# Tuning a minibinder against a putative Beggiatoa thioesterase

The starting design is an 87-residue helical minibinder that rests its second and third helices against a putative thioesterase from Beggiatoa. The structures and binding effects described here may be plausible, but all are computed and none is measured.

Target: MTETPKKLLYRYSFPIRWSDMDALGHVNNSRYFTFMEQARIEWLDSLGMKLEGEEGPVLVKAECNYLLPIVYPATITVDTYVGKTGRSSVPFIHEIYDSQQPTKIYAQGHVVMVWVNYHMGKSLPLPDLWRQHFDA

Starting binder: SAEARAVRETREAQDRLERLLDREGEPLDRAAAESALEDLKDALKDLEDLADELRRNGRSASGVDRKIESYVERANELFARYIERLQ

Modelled complex:
Amino acid sequence: MTETPKKLLYRYSFPIRWSDMDALGHVNNSRYFTFMEQARIEWLDSLGMKLEGEEGPVLVKAECNYLLPIVYPATITVDTYVGKTGRSSVPFIHEIYDSQQPTKIYAQGHVVMVWVNYHMGKSLPLPDLWRQHFDA
Amino acid sequence: SAEARAVRETREAQDRLERLLDREGEPLDRAAAESALEDLKDALKDLEDLADELRRNGRSASGVDRKIESYVERANELFARYIERLQ
Repeated sequence: MTETPKKLLYRYSFPIRWSDMDALGHVNNSRYFTFMEQARIEWLDSLGMKLEGEEGPVLVKAECNYLLPIVYPATITVDTYVGKTGRSSVPFIHEIYDSQQPTKIYAQGHVVMVWVNYHMGKSLPLPDLWRQHFDA
Repeated sequence: SAEARAVRETREAQDRLERLLDREGEPLDRAAAESALEDLKDALKDLEDLADELRRNGRSASGVDRKIESYVERANELFARYIERLQ
């Protein structure tokens, strides 16, 4: 990861489900992306934003570094950070860790979203409301 | 109902896994055990989804939550036996 500054936007905690585990007794690796997505949704909800129009964010890249397995039962915390934004692009950084032992870091996520017109698939500038929260 | 189906499927999957594990004088049928575990995971997911739906609609999920807790307790016991049989 480059030394790009990041800003914490939101912290969201929730218990994992028994059904998140695979047959090896660990949370399925694909489920980590769902945890990160839920955290982003909770951040948007905290802003009172409703994505009901013809434009909004789409995910264009997602990566996850798996540092420790998660085992049921666990309550996890997902921190959502924003990195350096472009005209239409926003990089999010997620850290996933144990809520009871915050030094127990399960994963780090790096995702890029682009603001688009859903119908046309055309990129659009990030909305001013988002930029206000990123710069505050 | 969707709850009744998920409850039935949960119990059936757990009973099937238990019967496989109870045959200690025979090698564990790993494919059958894995299938039962996958069915159990799917059935519990349906109950977990239902509990979440109830909460989103402002309704009590406490009854479904208690069932999930009971089934998870048994699932953990069966899973521990399953892991032991693999060794």

The binder's Leu40, Leu44, Val72 and Ala75 surround the target's Trp18, and its Asn76 hydrogen-bonds to that tryptophan. Binder residues Glu48, Asp49 and Asp52 face the target's Arg17, while Phe79 lies against a target loop at Ala23 and Gly25.

Each trial mutates the reference, meaning the best design so far, and only an improvement replaces it. Mutated positions always belong to the binder. Arg17, Trp18, Ser19, Met21, Asp22, Ala23, Leu24, Gly25 and Tyr72 belong to the target.

## Trial 1: positions 48 and 52

Taken together, glutamate 48 to leucine and aspartate 52 to glutamate appear to strongly disfavor predicted binding. In the reference, Glu48 lies against Arg17 and hydrogen-bonds to Ser19 and the Trp18 backbone, while Asp52 forms a salt bridge with Arg17. The variant cannot be placed reliably. Leucine's side chain cannot hydrogen-bond, a plausible cause, though the longer acid at 52 may contribute.

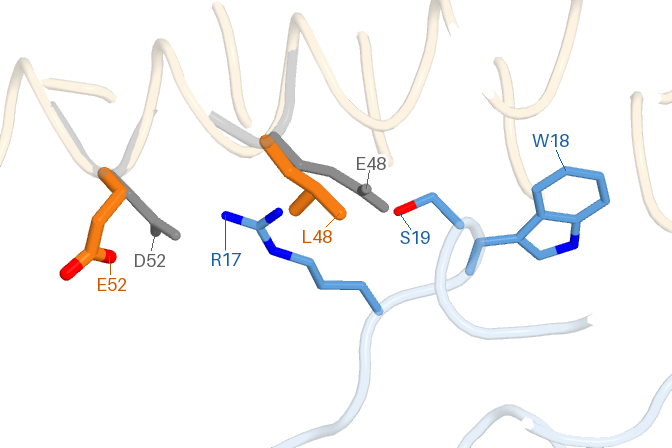
Glutamate 48 to leucine and aspartate 52 to glutamate, overlaid on the earlier pose near Arg17, Trp18 and Ser19, with old side chains gray, new ones orange and target residues blue. Only one of the repeated predictions is pictured each time, with dashes for its possible hydrogen bonds; the description keeps to bonds found in a majority of the models.

## Trial 2: positions 49 and 79

The binder with aspartate 49 to asparagine and phenylalanine 79 to tyrosine is predicted to underperform the reference. Asparagine removes the charge that pairs with Arg17, and tyrosine adds a hydroxyl to the ring lying against Ala23 and Gly25. Either could be responsible, and the pose is too uncertain to say which.

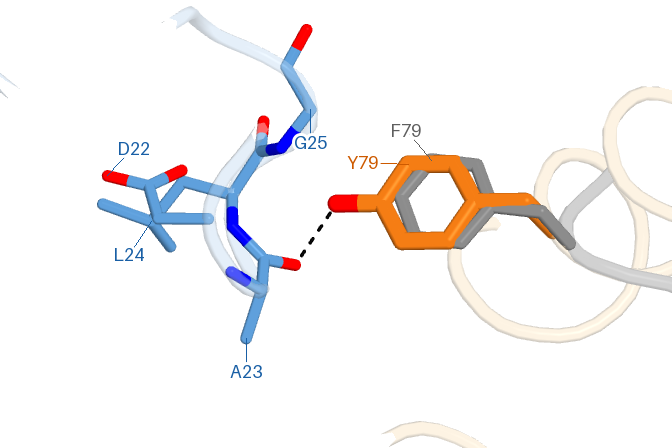
Phenylalanine 79 to tyrosine beside Asp22, Ala23, Leu24 and Gly25.

## Trial 3: positions 52 and 76

The expected effect on affinity of aspartate 52 to threonine with asparagine 76 to lysine is detrimental. Thr52 trades the salt bridge to Arg17 for a hydrogen bond. Lys76 only grazes Trp18, where asparagine made a hydrogen bond. Both polar contacts look weaker, so the cost may be shared.

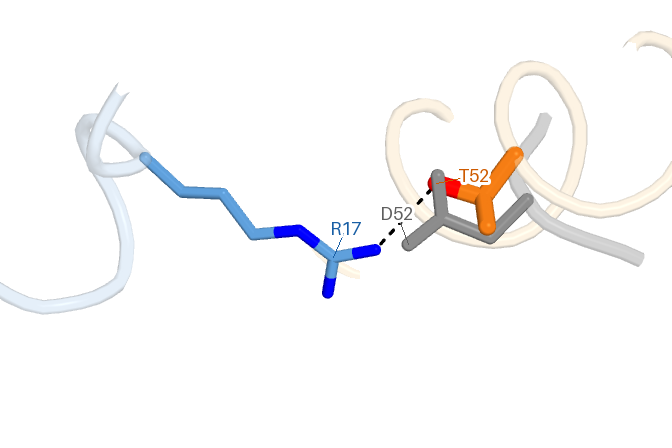
Aspartate 52 to threonine beside Arg17.

## Trial 4: positions 40 and 79

Set leucine 40 to phenylalanine plus phenylalanine 79 to serine against the reference, and predicted binding is roughly a tie. Phe40 packs against Trp18 as leucine did. The small Ser79 gives up the contacts with Ala23 and Gly25 and just brushes Trp18. Either the ring at 79 contributes little or the new one at 40 compensates. Neither mutation is kept.

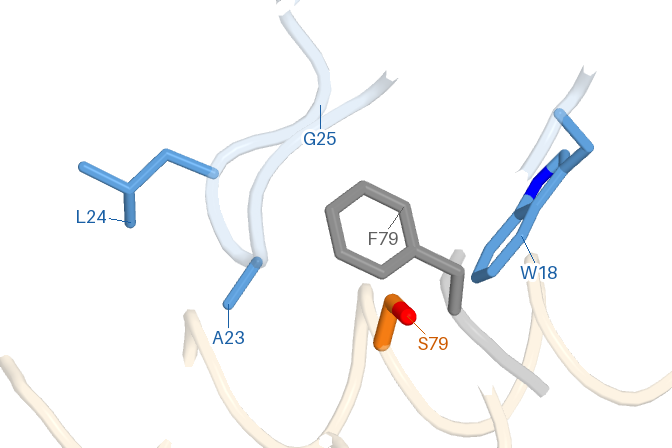
Phenylalanine 79 to serine with Trp18, Ala23, Leu24 and Gly25.

## Trial 5: position 48

On its own, glutamate 48 to tyrosine appears to favor binding in the model. Tyrosine keeps the hydrogen bond to the Trp18 backbone and packs against Arg17 and Ser19, though the hydrogen bond to Ser19 goes. The binder's Lys45 also no longer sits close to the like-charged Arg17. A ring gives arginine a broad surface to lie on, and the hydroxyl can still hydrogen-bond, which may explain the gain. This variant becomes the reference.

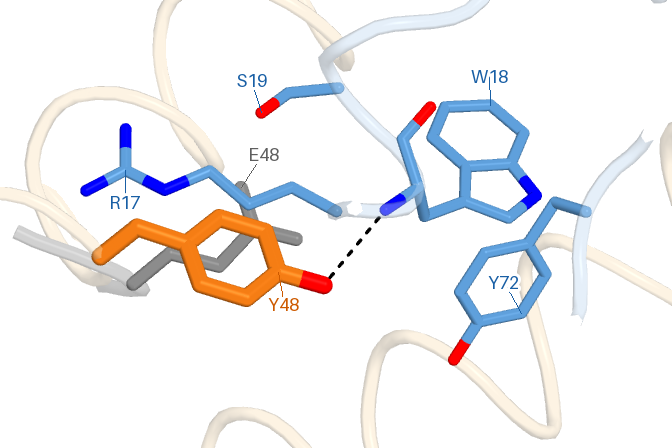
Glutamate 48 to tyrosine among Arg17, Trp18, Ser19 and Tyr72.

## Trial 6: positions 44 and 75

With leucine 44 to glutamine and alanine 75 to valine, the binder is expected to fall far short of the reference. Both original residues pack against Trp18, and no dependable pose emerges without them. Glutamine brings a polar amide into a greasy pocket and valine adds bulk, so either could spoil the fit.

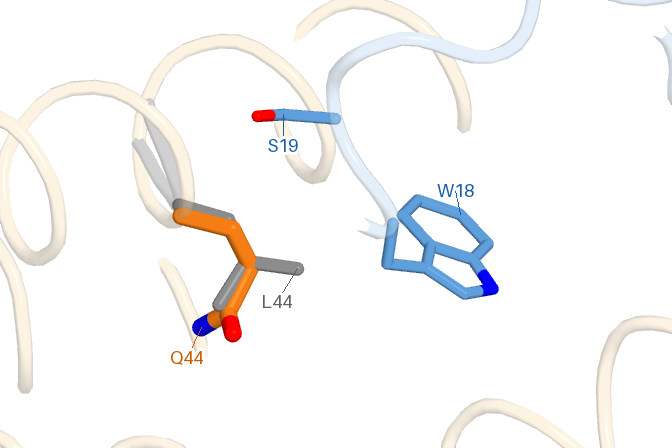
Leucine 44 to glutamine, overlaid on the earlier pose near Trp18 and Ser19.

## Trial 7: position 49

For aspartate 49 to isoleucine, the predicted effect on affinity is severely detrimental. Asp49 makes only glancing contact with Arg17 in this reference, so direct contacts hardly explain the result, and the variant's placement is uncertain. Losing negative charge near the arginine may matter even without a close salt bridge.

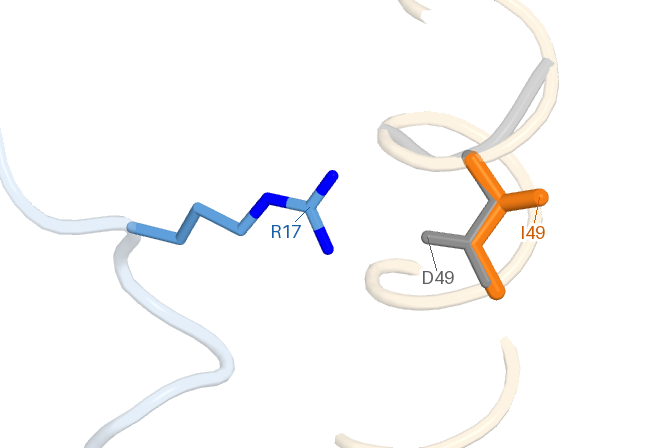
Aspartate 49 to isoleucine, overlaid on the earlier pose near Arg17.

## Trial 8: positions 48 and 76

Comparing tyrosine 48 to glutamine plus asparagine 76 to alanine with the reference gives the reference a large predicted advantage. Glutamine removes the ring lying against Arg17 and Ser19. Alanine cannot make Asn76's hydrogen bond to Trp18 and offers less surface to Tyr72. Without a trustworthy pose, the two losses cannot be weighed.

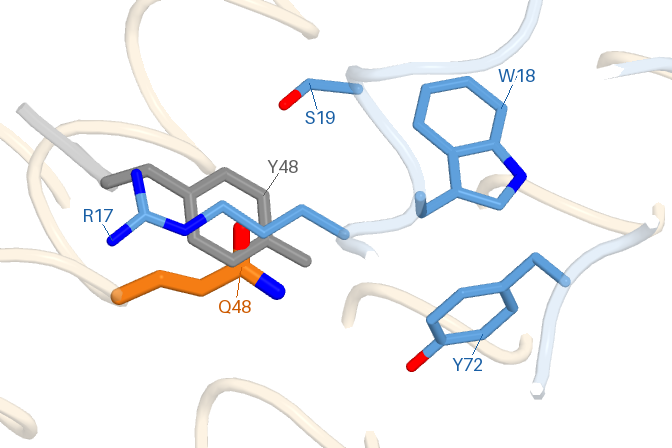
Tyrosine 48 to glutamine with Arg17, Trp18, Ser19 and Tyr72.

## Trial 9: position 72

By itself, valine 72 to arginine appears to disfavor modelled binding heavily. The binder's Val72 packs against both Trp18 and the target's Tyr72. The variant has no reliable pose, but a long, charged side chain probably fits badly in a spot that suits a compact hydrophobic one.

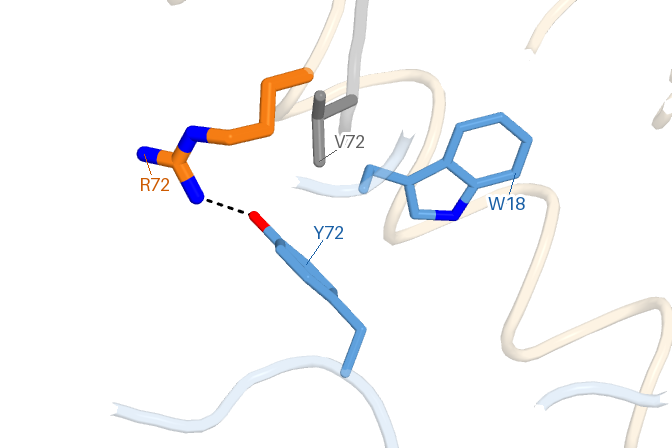
Valine 72 to arginine beside the target's Trp18 and Tyr72.

## Trial 10: positions 75 and 79

The binder carrying alanine 75 to isoleucine and phenylalanine 79 to threonine is predicted to trail the reference badly. Its position on the target is unresolved. Isoleucine may crowd Trp18 where alanine fits, echoing trial 6, but threonine also removes the ring from Ala23 and Gly25, so position 75 cannot be singled out.

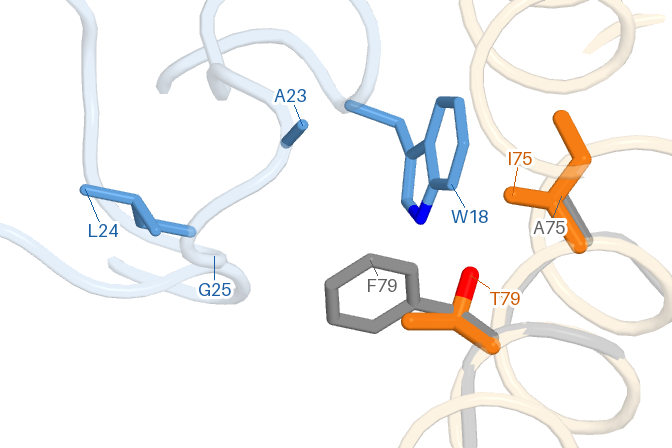
Alanine 75 to isoleucine and phenylalanine 79 to threonine, overlaid on the earlier pose near Trp18, Ala23, Leu24 and Gly25.

## Trial 11: positions 76 and 79

The computed effect on affinity of asparagine 76 to valine with phenylalanine 79 to isoleucine is very unfavorable. Valine cannot supply the hydrogen bond to Trp18, and isoleucine reshapes the surface facing Ala23 and Gly25. Both branch at the beta carbon, which tends to be awkward in a helix. These remain guesses, as the pose is unreliable.

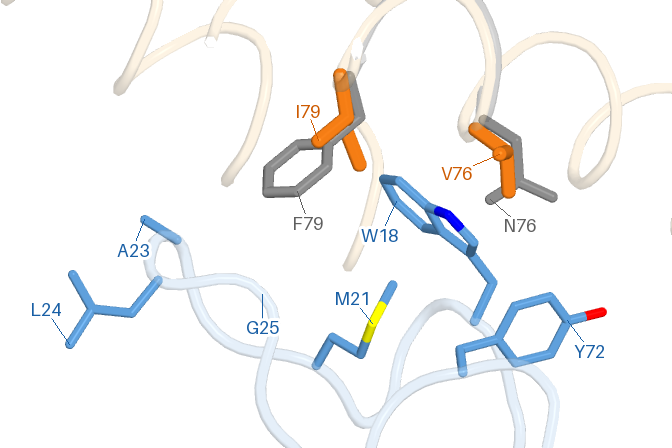
Asparagine 76 to valine and phenylalanine 79 to isoleucine, overlaid on the earlier pose near Trp18, Ala23, Gly25 and Tyr72.

## Trial 12: positions 41 and 79

Lysine 41 to glycine plus phenylalanine 79 to glutamine, versus the reference: the predicted advantage goes to the variant. In the reference, Lys41 packs against Trp18 and Met21 and hydrogen-bonds to the Met21 backbone, whereas glycine barely reaches Trp18 and Ser19. Gln79 replaces the ring's loop packing with hydrogen bonds to the backbone of Asp22 and Ala23, and it also leans on Trp18. The binder's Leu37 gains contact with Ala23.

An amide suits exposed loop backbone, and glycine may let the helix settle closer, but this trial cannot divide the credit. Both mutations are carried forward.

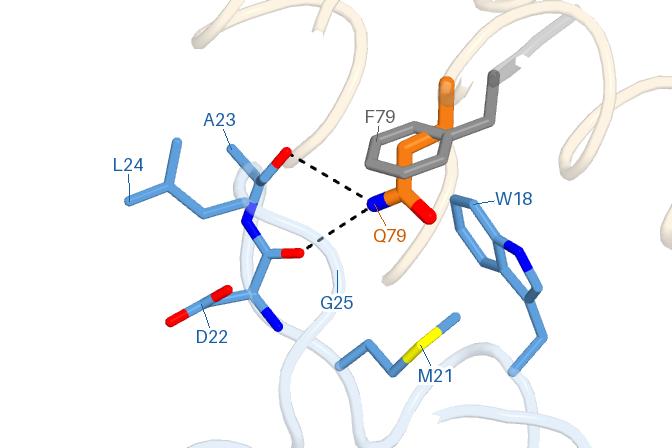
Phenylalanine 79 to glutamine with Trp18, Asp22, Ala23 and Gly25.

## Trial 13: position 83

Taken alone, isoleucine 83 to valine appears to be about neutral for predicted binding. Ile83 only skims Ala23 and Leu24, and valine still skims Leu24. Trimming such a peripheral contact seems to cost little. The reference keeps isoleucine.

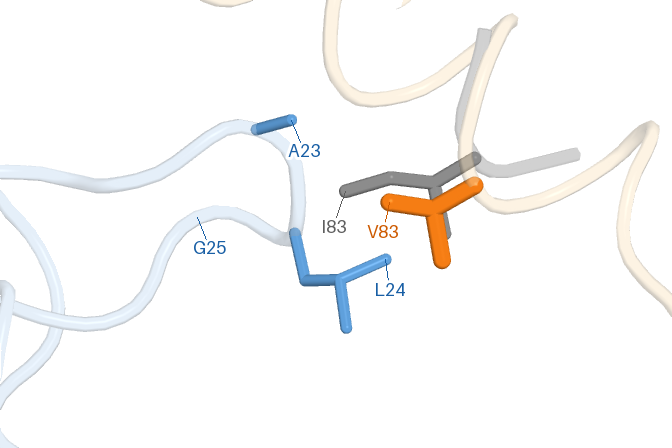
Isoleucine 83 to valine near Ala23, Leu24 and Gly25.

## Trial 14: positions 41 and 76

The binder with glycine 41 to leucine and asparagine 76 to isoleucine is modelled to underperform the reference by a wide margin. No convincing pose is found. Leucine puts bulk back near Trp18 and Ser19, although lysine fitted there in earlier designs. Isoleucine removes the hydrogen bond to Trp18, a loss shared with the other unfavorable variants at 76.

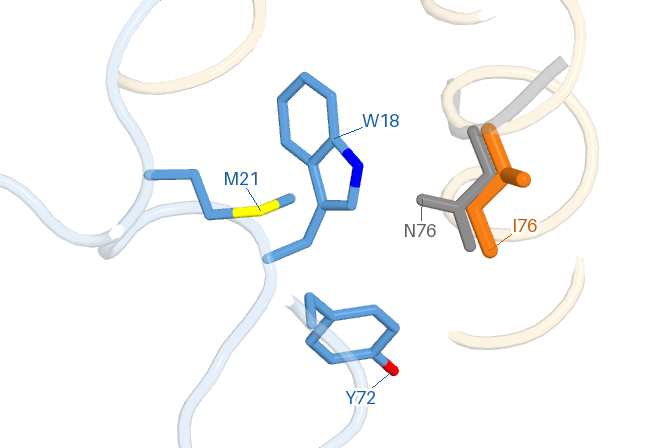
Asparagine 76 to isoleucine, overlaid on the earlier pose near Trp18, Met21 and Tyr72.

## Trial 15: position 79

The expected effect on affinity of glutamine 79 to valine is strongly detrimental. Valine loses the hydrogen bonds to the Asp22 and Ala23 backbone and scarcely meets Trp18. Leu37 also loses its contact with Ala23. This single mutation shows that Gln79 matters in this reference, probably through its reach and its amide.

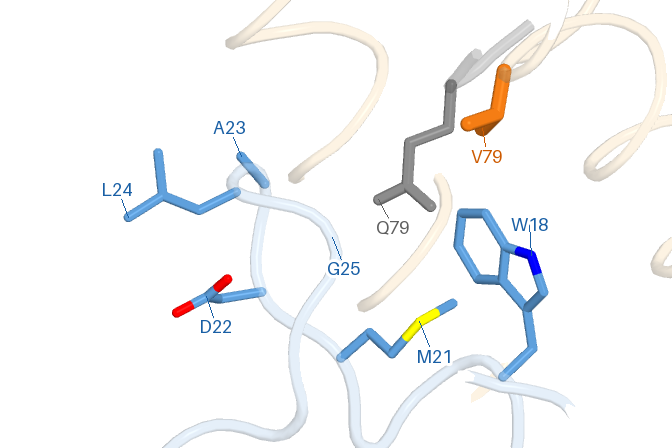
Glutamine 79 to valine with Trp18, Asp22 and Ala23.

## Trial 16: positions 48 and 86

Weighing tyrosine 48 to valine plus leucine 86 to valine against the reference, predicted binding favors the reference by far. Leu86 hardly contacts Leu24, whereas Tyr48 packs against Arg17 and Ser19 and hydrogen-bonds to the Trp18 backbone. That makes 48 the likelier cause, though the mutations are not separated and the variant's pose is doubtful.

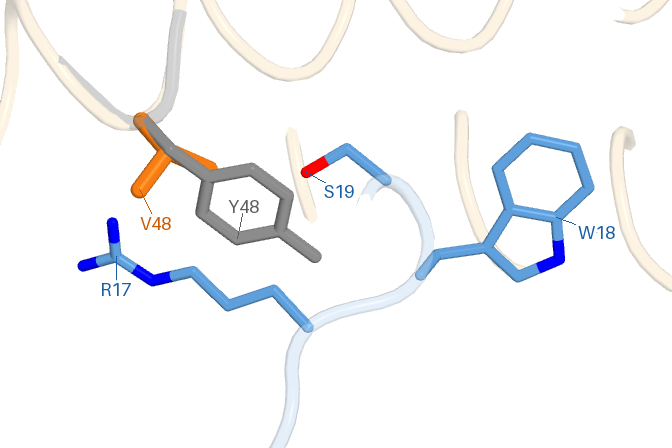
Tyrosine 48 to valine, overlaid on the earlier pose near Arg17, Trp18 and Ser19.

## Trial 17: positions 44 and 79

Together, leucine 44 to phenylalanine and glutamine 79 to isoleucine appear to disfavor computed binding sharply. Phe44 still packs against Trp18, and Ile79 lies against Trp18 and Gly25, but the hydrogen bonds to the loop backbone are gone. As in trial 15, a hydrophobic residue seems a poor substitute for the amide. The larger residue at 44 may add to the cost.

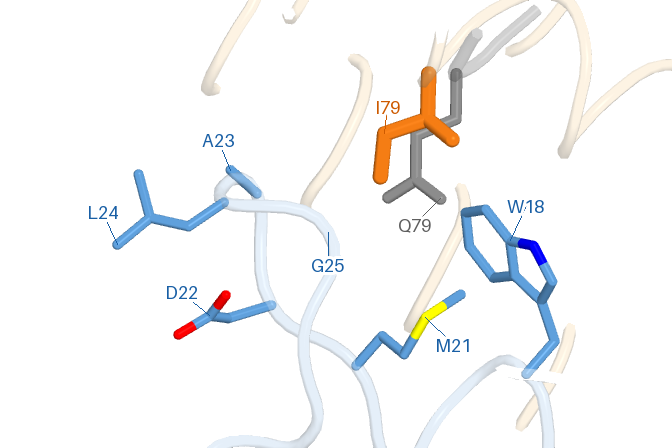
Glutamine 79 to isoleucine with Trp18, Asp22, Ala23 and Gly25.

## Trial 18: positions 45 and 76

The binder with lysine 45 to aspartate and asparagine 76 to serine is predicted to outbind the reference. Lys45 only brushes Ser19, while Asp45 hydrogen-bonds to it and forms a salt bridge with Arg17. Ser76 keeps the hydrogen bond to Trp18 but drops the packing against Tyr72.

Elsewhere on the binder, Asp49 regains its salt bridge, Gln79 packs against Ala23, Tyr48 loses its packing on Ser19, and Arg55 no longer sits near Arg17. Better charge matching around Arg17 is a plausible explanation, though neither mutation is tested alone. Both are kept.

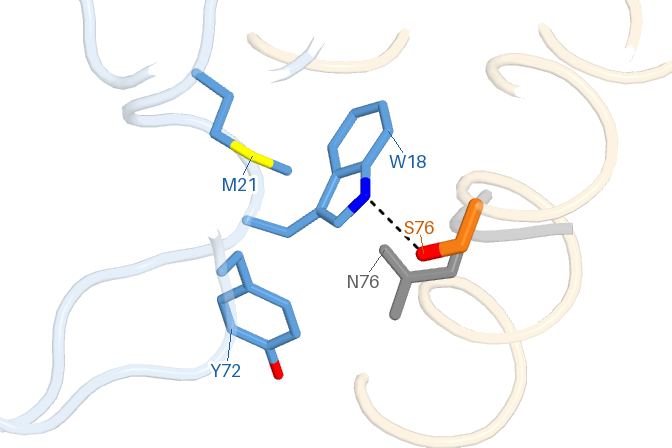
Asparagine 76 to serine with Trp18, Met21 and Tyr72.

## The resulting design

The best design overall comes from trial 18 and differs from the start by Gly41, Asp45, Tyr48, Ser76 and Gln79. It is predicted to bind far better than the starting binder, and its interface is modelled with confidence.

Final binder: SAEARAVRETREAQDRLERLLDREGEPLDRAAAESALEDLGDALDDLYDLADELRRNGRSASGVDRKIESYVERASELQARYIERLQ

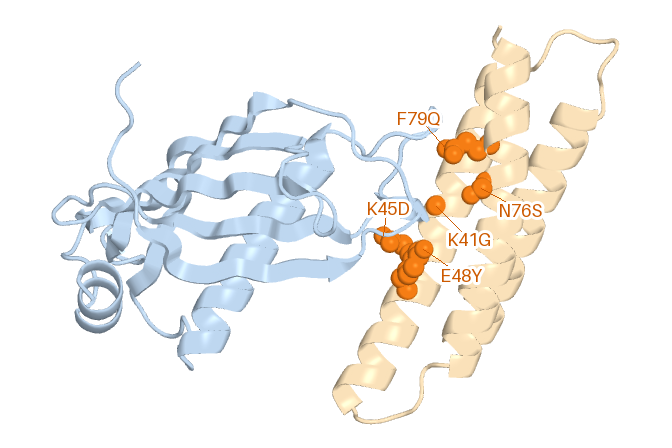
The whole final complex, with the target pale blue, the binder pale orange and side chains that differ from the start as orange spheres.

## What this target wants from a binder

The predictions favor a close-fitting hydrophobic pocket for the target's Trp18, built from the binder's Leu40, Leu44, Val72 and Ala75. Beside it, position 76 does best with a small polar residue, serine or asparagine, that hydrogen-bonds to the tryptophan.

Around the target's Arg17, they favor aspartates at 45, 49 and 52, plus a tyrosine at 48 that packs against the arginine and bonds to the Trp18 backbone. At the target's Asp22 and Ala23, they favor glutamine at 79 for backbone hydrogen bonds, here accompanied by Gly41 and packing from Leu37. Position 83 looks more forgiving.

The clearest things to avoid, each predicted from a single mutation, are isoleucine at 49, arginine at 72 and valine in place of Gln79. Paired mutations argue more tentatively against aliphatic residues at 48, extra bulk at 75, replacing Leu44 or Asp52, and any residue at 76 that gives up the hydrogen bond to Trp18.